# Reading the interface between a minibinder and ADP-ribose pyrophosphatase

A tryptophan near the N-terminus of the target, a bacterial ADP-ribose pyrophosphatase, marked the site studied here. It sat on a helix rich in hydrophobic side chains, while other parts of the site carried acidic groups.

Target sequence: MGRVWHFIKSVMGIIFRHPVTGVTIIPLLADGTIVLIRRRDTGKWALPGGMVDWGEDIFNTAQRELKEETGLNLVSLGRLVGVYSSFERDPRIHSISLLIEVTAAGNFQIKDTLEVSEVRAFSVETLPLGNLSHDNDRQLEDYLRGATVVA

Starting binder, 67 residues: SLEELFDKFLKKNLSKEDRKRFDKVDKFLEKEFKKQGMSKFFRRMKKNYPVQYFILKLAVLYYLKSQ

Predicted structure:
């Protein structure tokens, strides 16, 4: 098991010579709450997001990922919070992620049931900071302090 | 189409038995990526990088045969 995964990673490192591009979304509801998803594999909260598909622009990716993971509709783009590109962000794959605020509306519905177990709105005061997935703690902290980040 | 090209490559270069094994590699990889919490990445990799994914499947087929 460990040996076969090591082989798979080695092959991927040969055939994928460019970092993947992703979008991370801070979804705001009209009441000022922020929507997070709960990862099924770790039980940790995370910002919605995912890989930019071939042929998509950032708006398309944000709209698609928001709908798939939360069921919400993207109403409007907000500010670009930053670009997070450090190699150490994810030991499984090198990615460059754009963190974008959006306004969202609609009803929660999980379409990606294999990876998302829950969707919930949090007030700023109730955000589960300190225990979010990947670098989402840093991303949310940068957002809340009003920063524009290149990291 | 790219799918037709892959099919022609497989028929020319792999035995009938190995083509049947190749067809099973997809589910094997799906399981391995799921164990790593990478199911979403796996779906997007297949969609966005079909040639690279085809190469990965061939590499894994021969790795598994050598075990």
């Amino acid at each position: 098991m460990g040996r076969v995964w090591h082989f798979i990673k080695s092959v991927m490192g040969i055939i994928f010579r460019h970092p993947v591009t992703g979008v991370t979304i801070i979804p705001l509801l009209a009441d000022g709450t922020i929507v997070l998803i709960r990862r099924r594999d770790t039980g940790k909260w995370a910002l919605p997001g995912g890989m930019v598909d071939w042929g998509e622009d950032i708006f398309n990716t944000a709209q698609r990922e928001l709908k798939e993971e939360t069921g919400l509709n993207l109403v409007s783009l907000g500010r670009l919070v930053g670009v997070y590109s450090s190699f150490e962000r994810d030991p499984r794959i090198h990615s460059i992620s754009l963190l974008i605020e959006v306004t969202a509306a609609g009803n929660f519905q999980i379409k990606d049931t294999l990876e998302v177990s829950e969707v919930r709105a949090f007030s700023v005061e109730t955000l589960p900071l300190g225990n979010l997935s990947h670098d989402n703690d840093r991303q949310l902290e940068d957002y809340l302090r009003g920063a524009t980040v290149v990291a | 189409s790219l799918e037709e090209l892959f099919d022609k490559f497989l028929k020319k270069n792999l035995s009938k038995e190995d083509r049947k094994r190749f067809d099973k590699v997809d589910k094997f990889l799906e399981k391995e990526f799921k164990k790593q919490g990478m199911s979403k990445f796996f779906r997007r990799m297949k969609k966005n990088y079909p040639v690279q994914y085809f190469i990965l499947k061939l590499a894994v087929l021969y790795y598994l045969k050598s075990q």

All structures and substitution effects came from computation, and none was measured in an experiment. Each candidate was made from and compared with the parent sequence, meaning the best design up to that point.

## Candidate 1: D23K

With the parent sequence as the baseline, D23K left predicted affinity about the same and was not kept. This position in binder helix 2 made no steady contact with the target as aspartate or lysine, which probably explains why reversing its charge mattered so little.

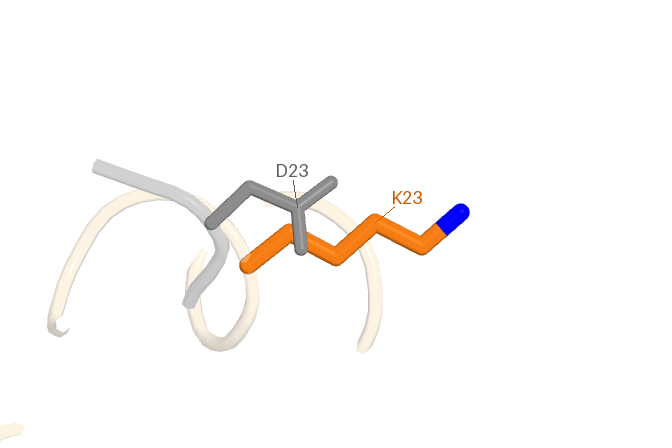
D23K is shown with the old side chain gray and the new one orange; target residues, blue in other close-ups, are too distant to appear. These views use one predicted model apiece and draw its polar contacts as dashes; a bond that most other predictions lack is treated as absent in the text.

## Candidate 2: F33M

For F33M, the predicted binding verdict was neutral, and the parent sequence stood. In helix 2, the phenylalanine lay against target W5, I8 and M12. Methionine retained W5 and M12 but lost I8. Elsewhere, binder F41 reached target F16, and binder S39 let go of target E115. A flexible hydrophobic chain apparently could stand in for the ring.

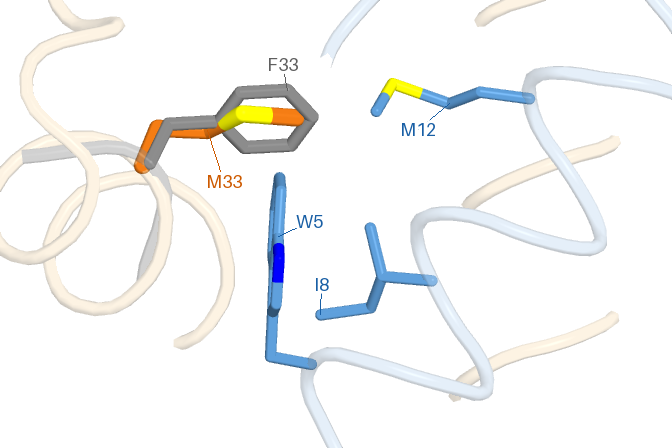
F33M is shown with target W5, I8 and M12.

## Candidate 3: R44K and I55F

As a result of R44K and I55F, predicted affinity was lost, and both were dropped. In helix 3, arginine formed salt bridges with target D53 and E68. Lysine kept only the D53 bridge and still sat near the positive target R64. In helix 4, isoleucine had grazed target I15, whereas phenylalanine found no steady partner. Either substitution could have caused the decline.

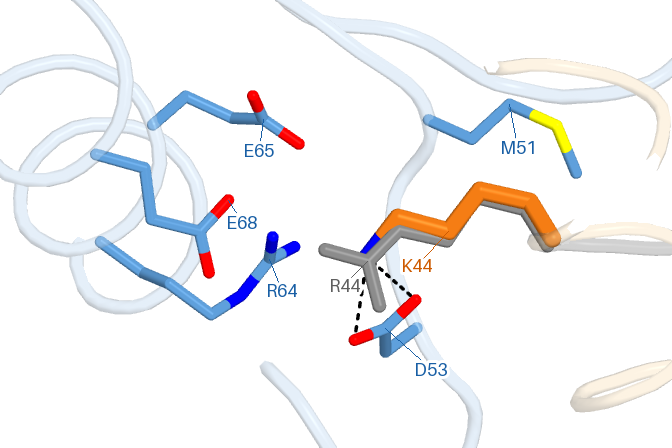
R44K is shown with target M51, D53, R64 and E68.

## Candidate 4: L56D

L56D in the binder was expected to lower affinity sharply and was rejected. The helix 4 leucine rested on target V11. Aspartate touched both V11 and M12, while binder M45 and Y49 lost contact with target F16. The likely cost was stripping water from a carboxylate and placing it against side chains that could not compensate for its charge.

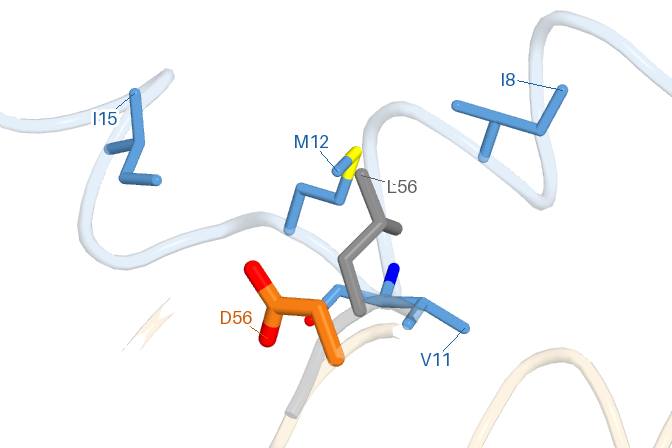
L56D is shown with target I8, V11, M12 and I15.

## Candidate 5: K35R

Relative to the parent sequence, K35R kept computed affinity near baseline and was not adopted. Both side chains, projecting from helix 2, only brushed target M1, so this exchange of positive residues seemingly had little to act on.

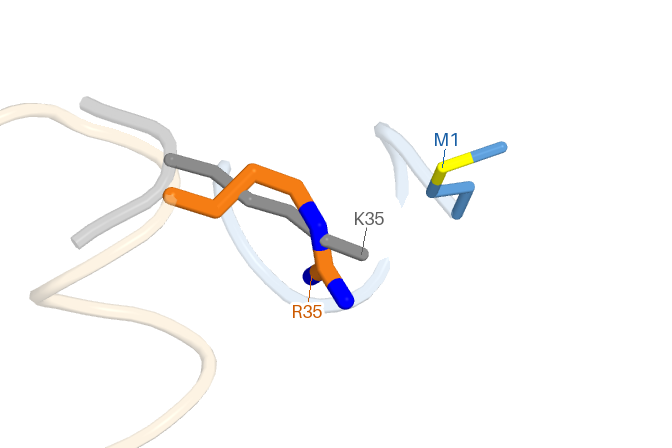
K35R is shown with target M1.

## Candidate 6: E32Q

The modelled binding verdict on E32Q was neutral, so glutamate stayed. Glutamine preserved this helix 2 position's contact with target I8 and added W5, while the backbone of binder G37 lost its hydrogen bond to target R92. The negative charge, which had formed no salt bridge, appeared dispensable.

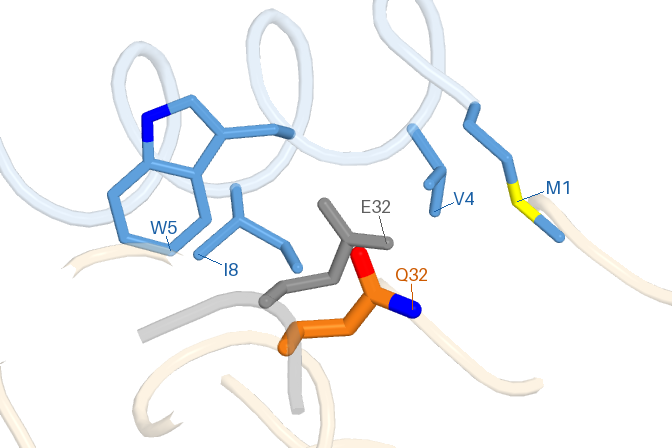
E32Q is shown with target M1, V4, W5 and I8.

## Candidate 7: M38L and Q52R

With M38L and Q52R, predicted affinity was gained, and both entered the parent sequence. In helix 3, leucine kept methionine's contacts with target W5 and R92 and also reached I93. In helix 4, arginine lay against target I15 and F16, as glutamine had. A branched side chain may have fitted position 38 more snugly, but the paired change could not show which substitution deserved the credit.

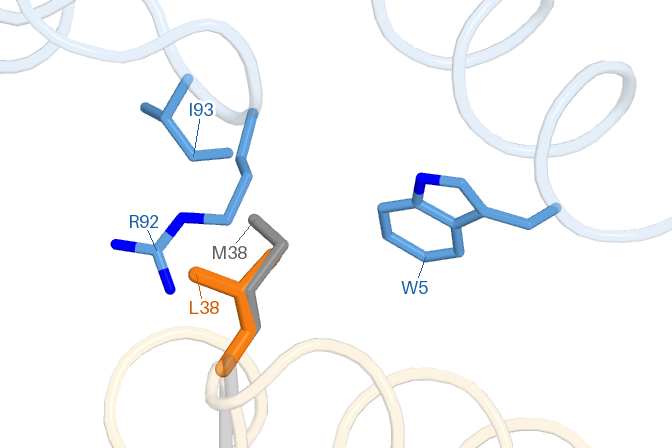
M38L is shown with target W5, R92 and I93.

## Candidate 8: Y49I

Y49I was expected to leave affinity intact and was not carried forward. The tyrosine, in the binder loop after helix 3, touched target F16 and M51, while isoleucine reached only F16. Binder M45 also lost contact with F16. A smaller hydrophobic residue seemed adequate here, although the contacts did not explain why these losses were tolerated.

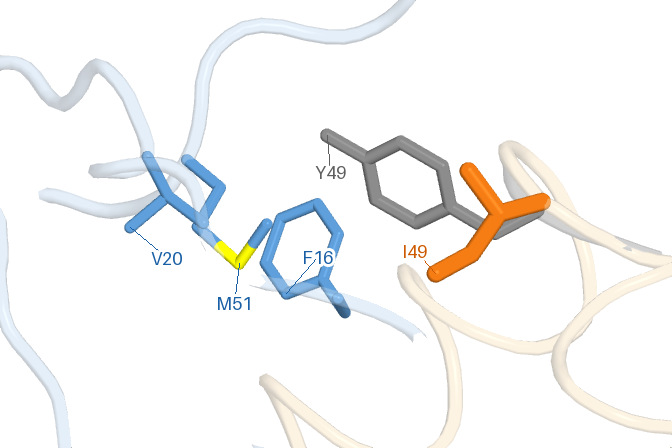
Y49I is shown with target F16, V20 and M51.

## Candidate 9: R44H

Compared with the parent sequence, R44H raised predicted affinity and was kept. In this parent, arginine lay on target M51 and formed a salt bridge with D53, but it also approached the like charge of target R64. Histidine retained M51 and hydrogen-bonded to D53. Being shorter and mostly uncharged, it plausibly relieved a repulsion that both arginine and the earlier lysine had faced.

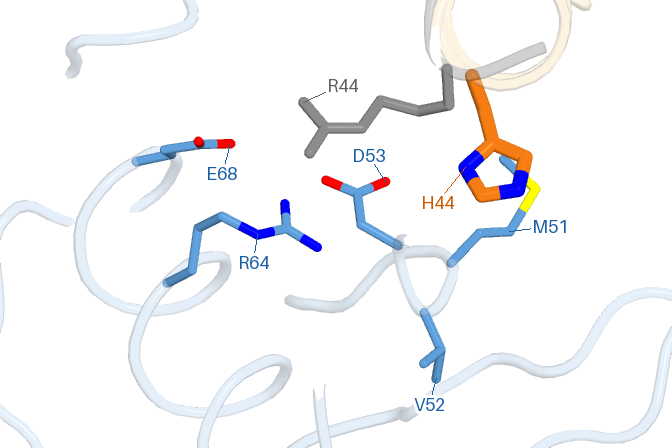
R44H is shown with target M51, D53, R64 and E68.

## Candidate 10: L38D and K47Y

For L38D with K47Y, the computed binding verdict was unfavorable, and neither was retained. Aspartate gained a salt bridge to target R92 but gave up leucine's contact with W5. Further along helix 3, tyrosine still touched target D53 but could not replace lysine's salt bridge to it. The new ion pair apparently failed to make up for one or both losses.

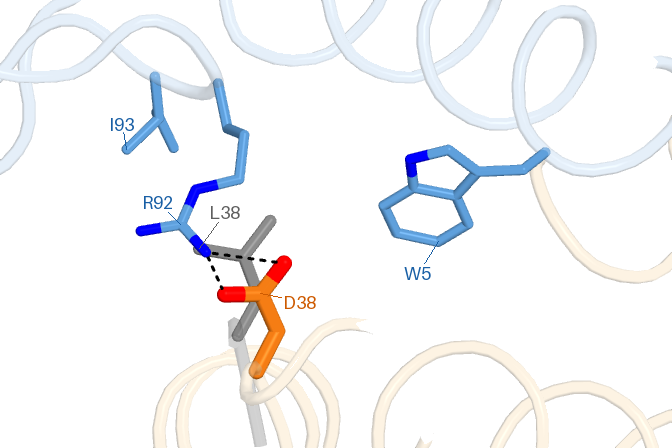
L38D is shown with target W5, R92 and I93.

## Candidate 11: L38F

After L38F, predicted affinity was neither gained nor lost, and leucine remained. In this parent's model, leucine touched target W5 and R92, whereas phenylalanine touched R92 and I93. Exchanging one hydrophobic partner for another seemed to be an even trade.

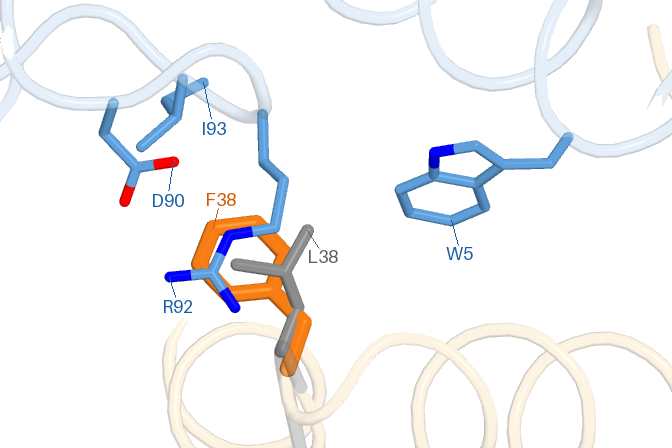
L38F is shown with target W5, D90, R92 and I93.

## Candidate 12: L38I and N48L

L38I and N48L were expected to lower affinity greatly and were discarded. Isoleucine preserved the contacts with target W5 and R92. At the end of helix 3, however, asparagine had hydrogen-bonded to target D53 and the backbone of W54, and leucine made no lasting contact there. The hydrogen bonds from binder H44 to target D53 and from binder K40 to the target G49 backbone also disappeared. Loss of the amide was the likelier cause, though it was not tested alone.

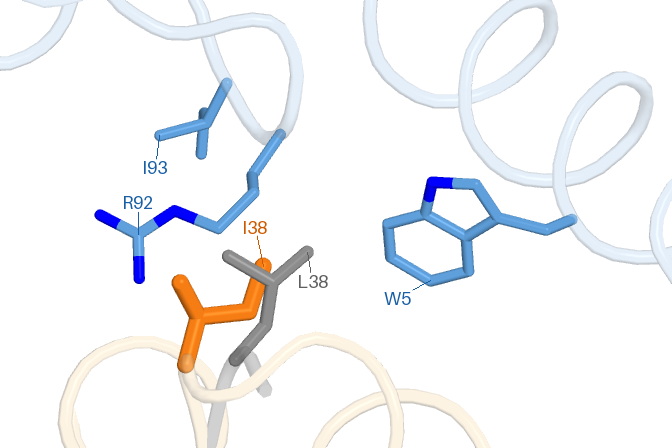
L38I is shown with target W5, R92 and I93.

## Candidate 13: A59Y

Against the parent sequence, A59Y held modelled affinity at about baseline and was left out. Alanine in helix 4 already met target F7 and V11, and tyrosine met the same residues, while binder I55 settled against target I15. There seemed to be room for a ring but little reward for it.

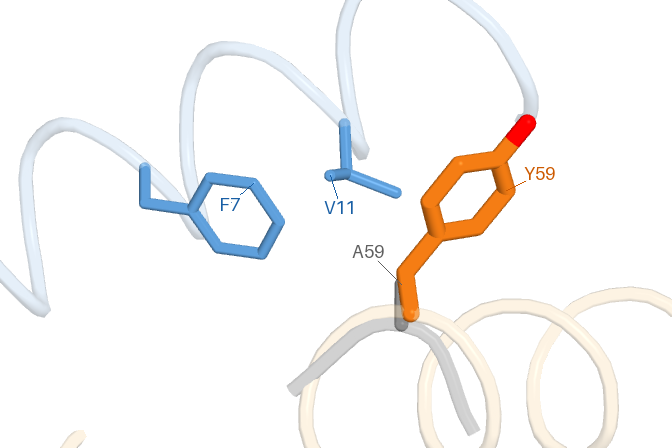
A59Y is shown with target F7 and V11.

## Candidate 14: M45F

The predicted binding verdict on M45F was favorable, and it joined the parent sequence. In the parent's model, this helix 3 methionine touched only target M12. Phenylalanine spanned M12 and F16, with no contacts changing elsewhere. Its broad, rigid ring probably covered this hydrophobic patch more fully and suited the aromatic neighbor.

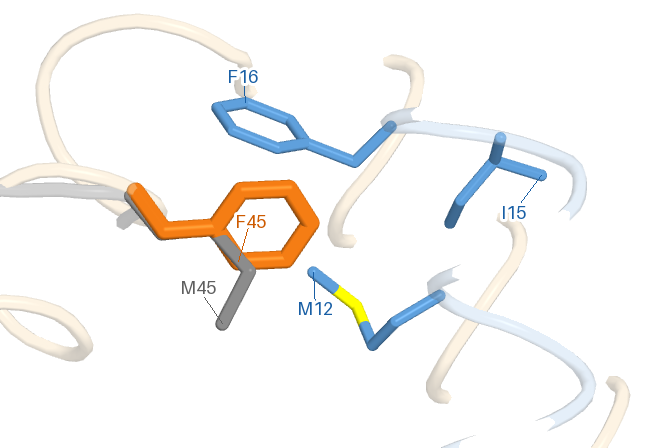
M45F is shown with target M12, I15 and F16.

## Candidate 15: R52H

As a result of R52H, computed affinity fell, so arginine stayed. By this stage, the arginine lay against target I15 and hydrogen-bonded to both the I15 backbone and H18. Histidine kept the I15 interactions and touched F16 but lost the H18 bond. The longer reach of arginine was the probable advantage.

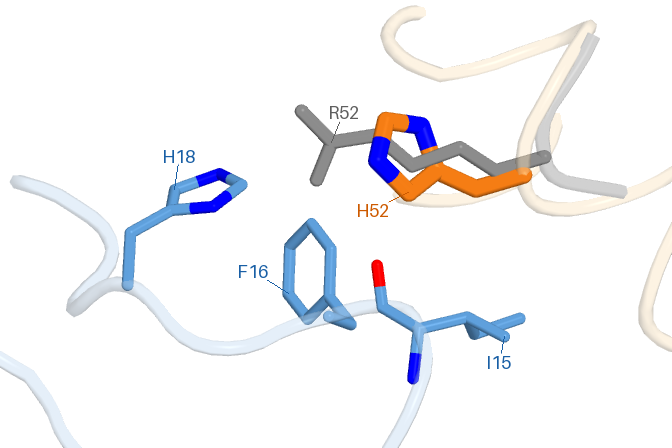
R52H is shown with target I15, F16 and H18.

## Candidate 16: E32F and N48M

E32F and N48M in the binder were expected to lower affinity and were not kept. Phenylalanine extended the contact at position 32 from target I8 to V4 and W5 as well. Methionine lay against target D53 and W54 without asparagine's hydrogen bonds. As in candidate 12, the pairing left the cause uncertain, but the result again suggested that position 48 needed a polar group.

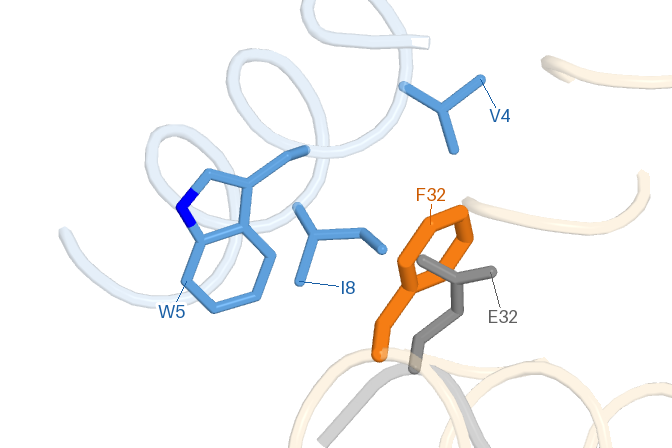
E32F is shown with target V4, W5 and I8.

## Candidate 17: F33H and L56V

With the parent sequence as the baseline, F33H and L56V lowered predicted affinity steeply, and both were rejected. The more polar histidine kept target W5 but lost I8. The shorter valine lost target V11 and M12 and touched I15 instead. Because F33M had lost I8 without penalty, that contact alone was an unlikely explanation. Poorer hydrophobic coverage of the target helix, from either or both substitutions, was more plausible.

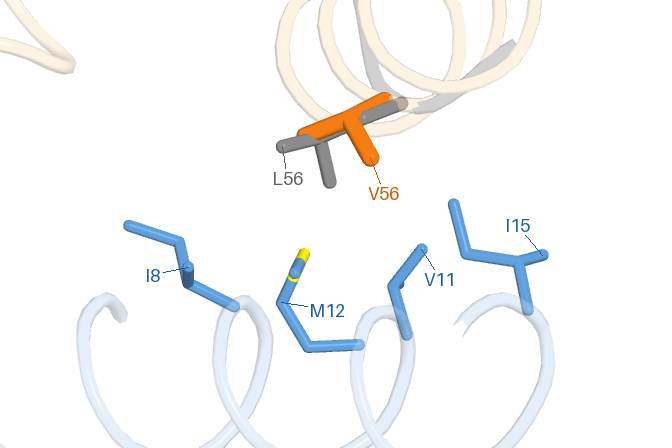
L56V is shown with target I8, V11, M12 and I15.

## The final design and what the target favored

The best design was candidate 14, which carried M38L, R44H, M45F and Q52R. It was predicted to bind far better than the starting binder, and its interface was modelled with confidence.

Final sequence: SLEELFDKFLKKNLSKEDRKRFDKVDKFLEKEFKKQGLSKFFRHFKKNYPVRYFILKLAVLYYLKSQ

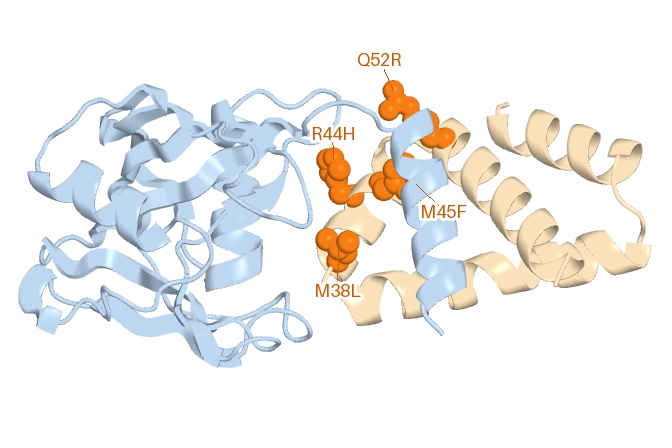
The final complex is shown with the target pale blue, the binder pale orange and the side chains that differ from the start as orange spheres.

Along the target surface from V4 to F16, the predictions favored hydrophobic cover: leucine at binder position 56, phenylalanine at 45, and phenylalanine or methionine at 33. Leucine or phenylalanine suited position 38, beside target W5, R92 and I93, and arginine at 52 supplied the reach to target H18.

Around target D53, they favored polar partners: asparagine at binder position 48, histidine at 44 and lysine at 47, although the evidence for 47 and 48 came only from paired substitutions. Binder K40 paired with target E65 and E69, binder R43 paired with D112 and E115, and binder F41 lay among M12, F16, M51 and I93, but these positions were never varied.

The substitutions tried alone at binder positions 23, 32, 35, 49 and 59 made little predicted difference. The predictions argued against aspartate at 56 and histidine at 52 and, more tentatively, against shortening L56, making position 48 hydrophobic or placing a positive charge at 44, next to target R64.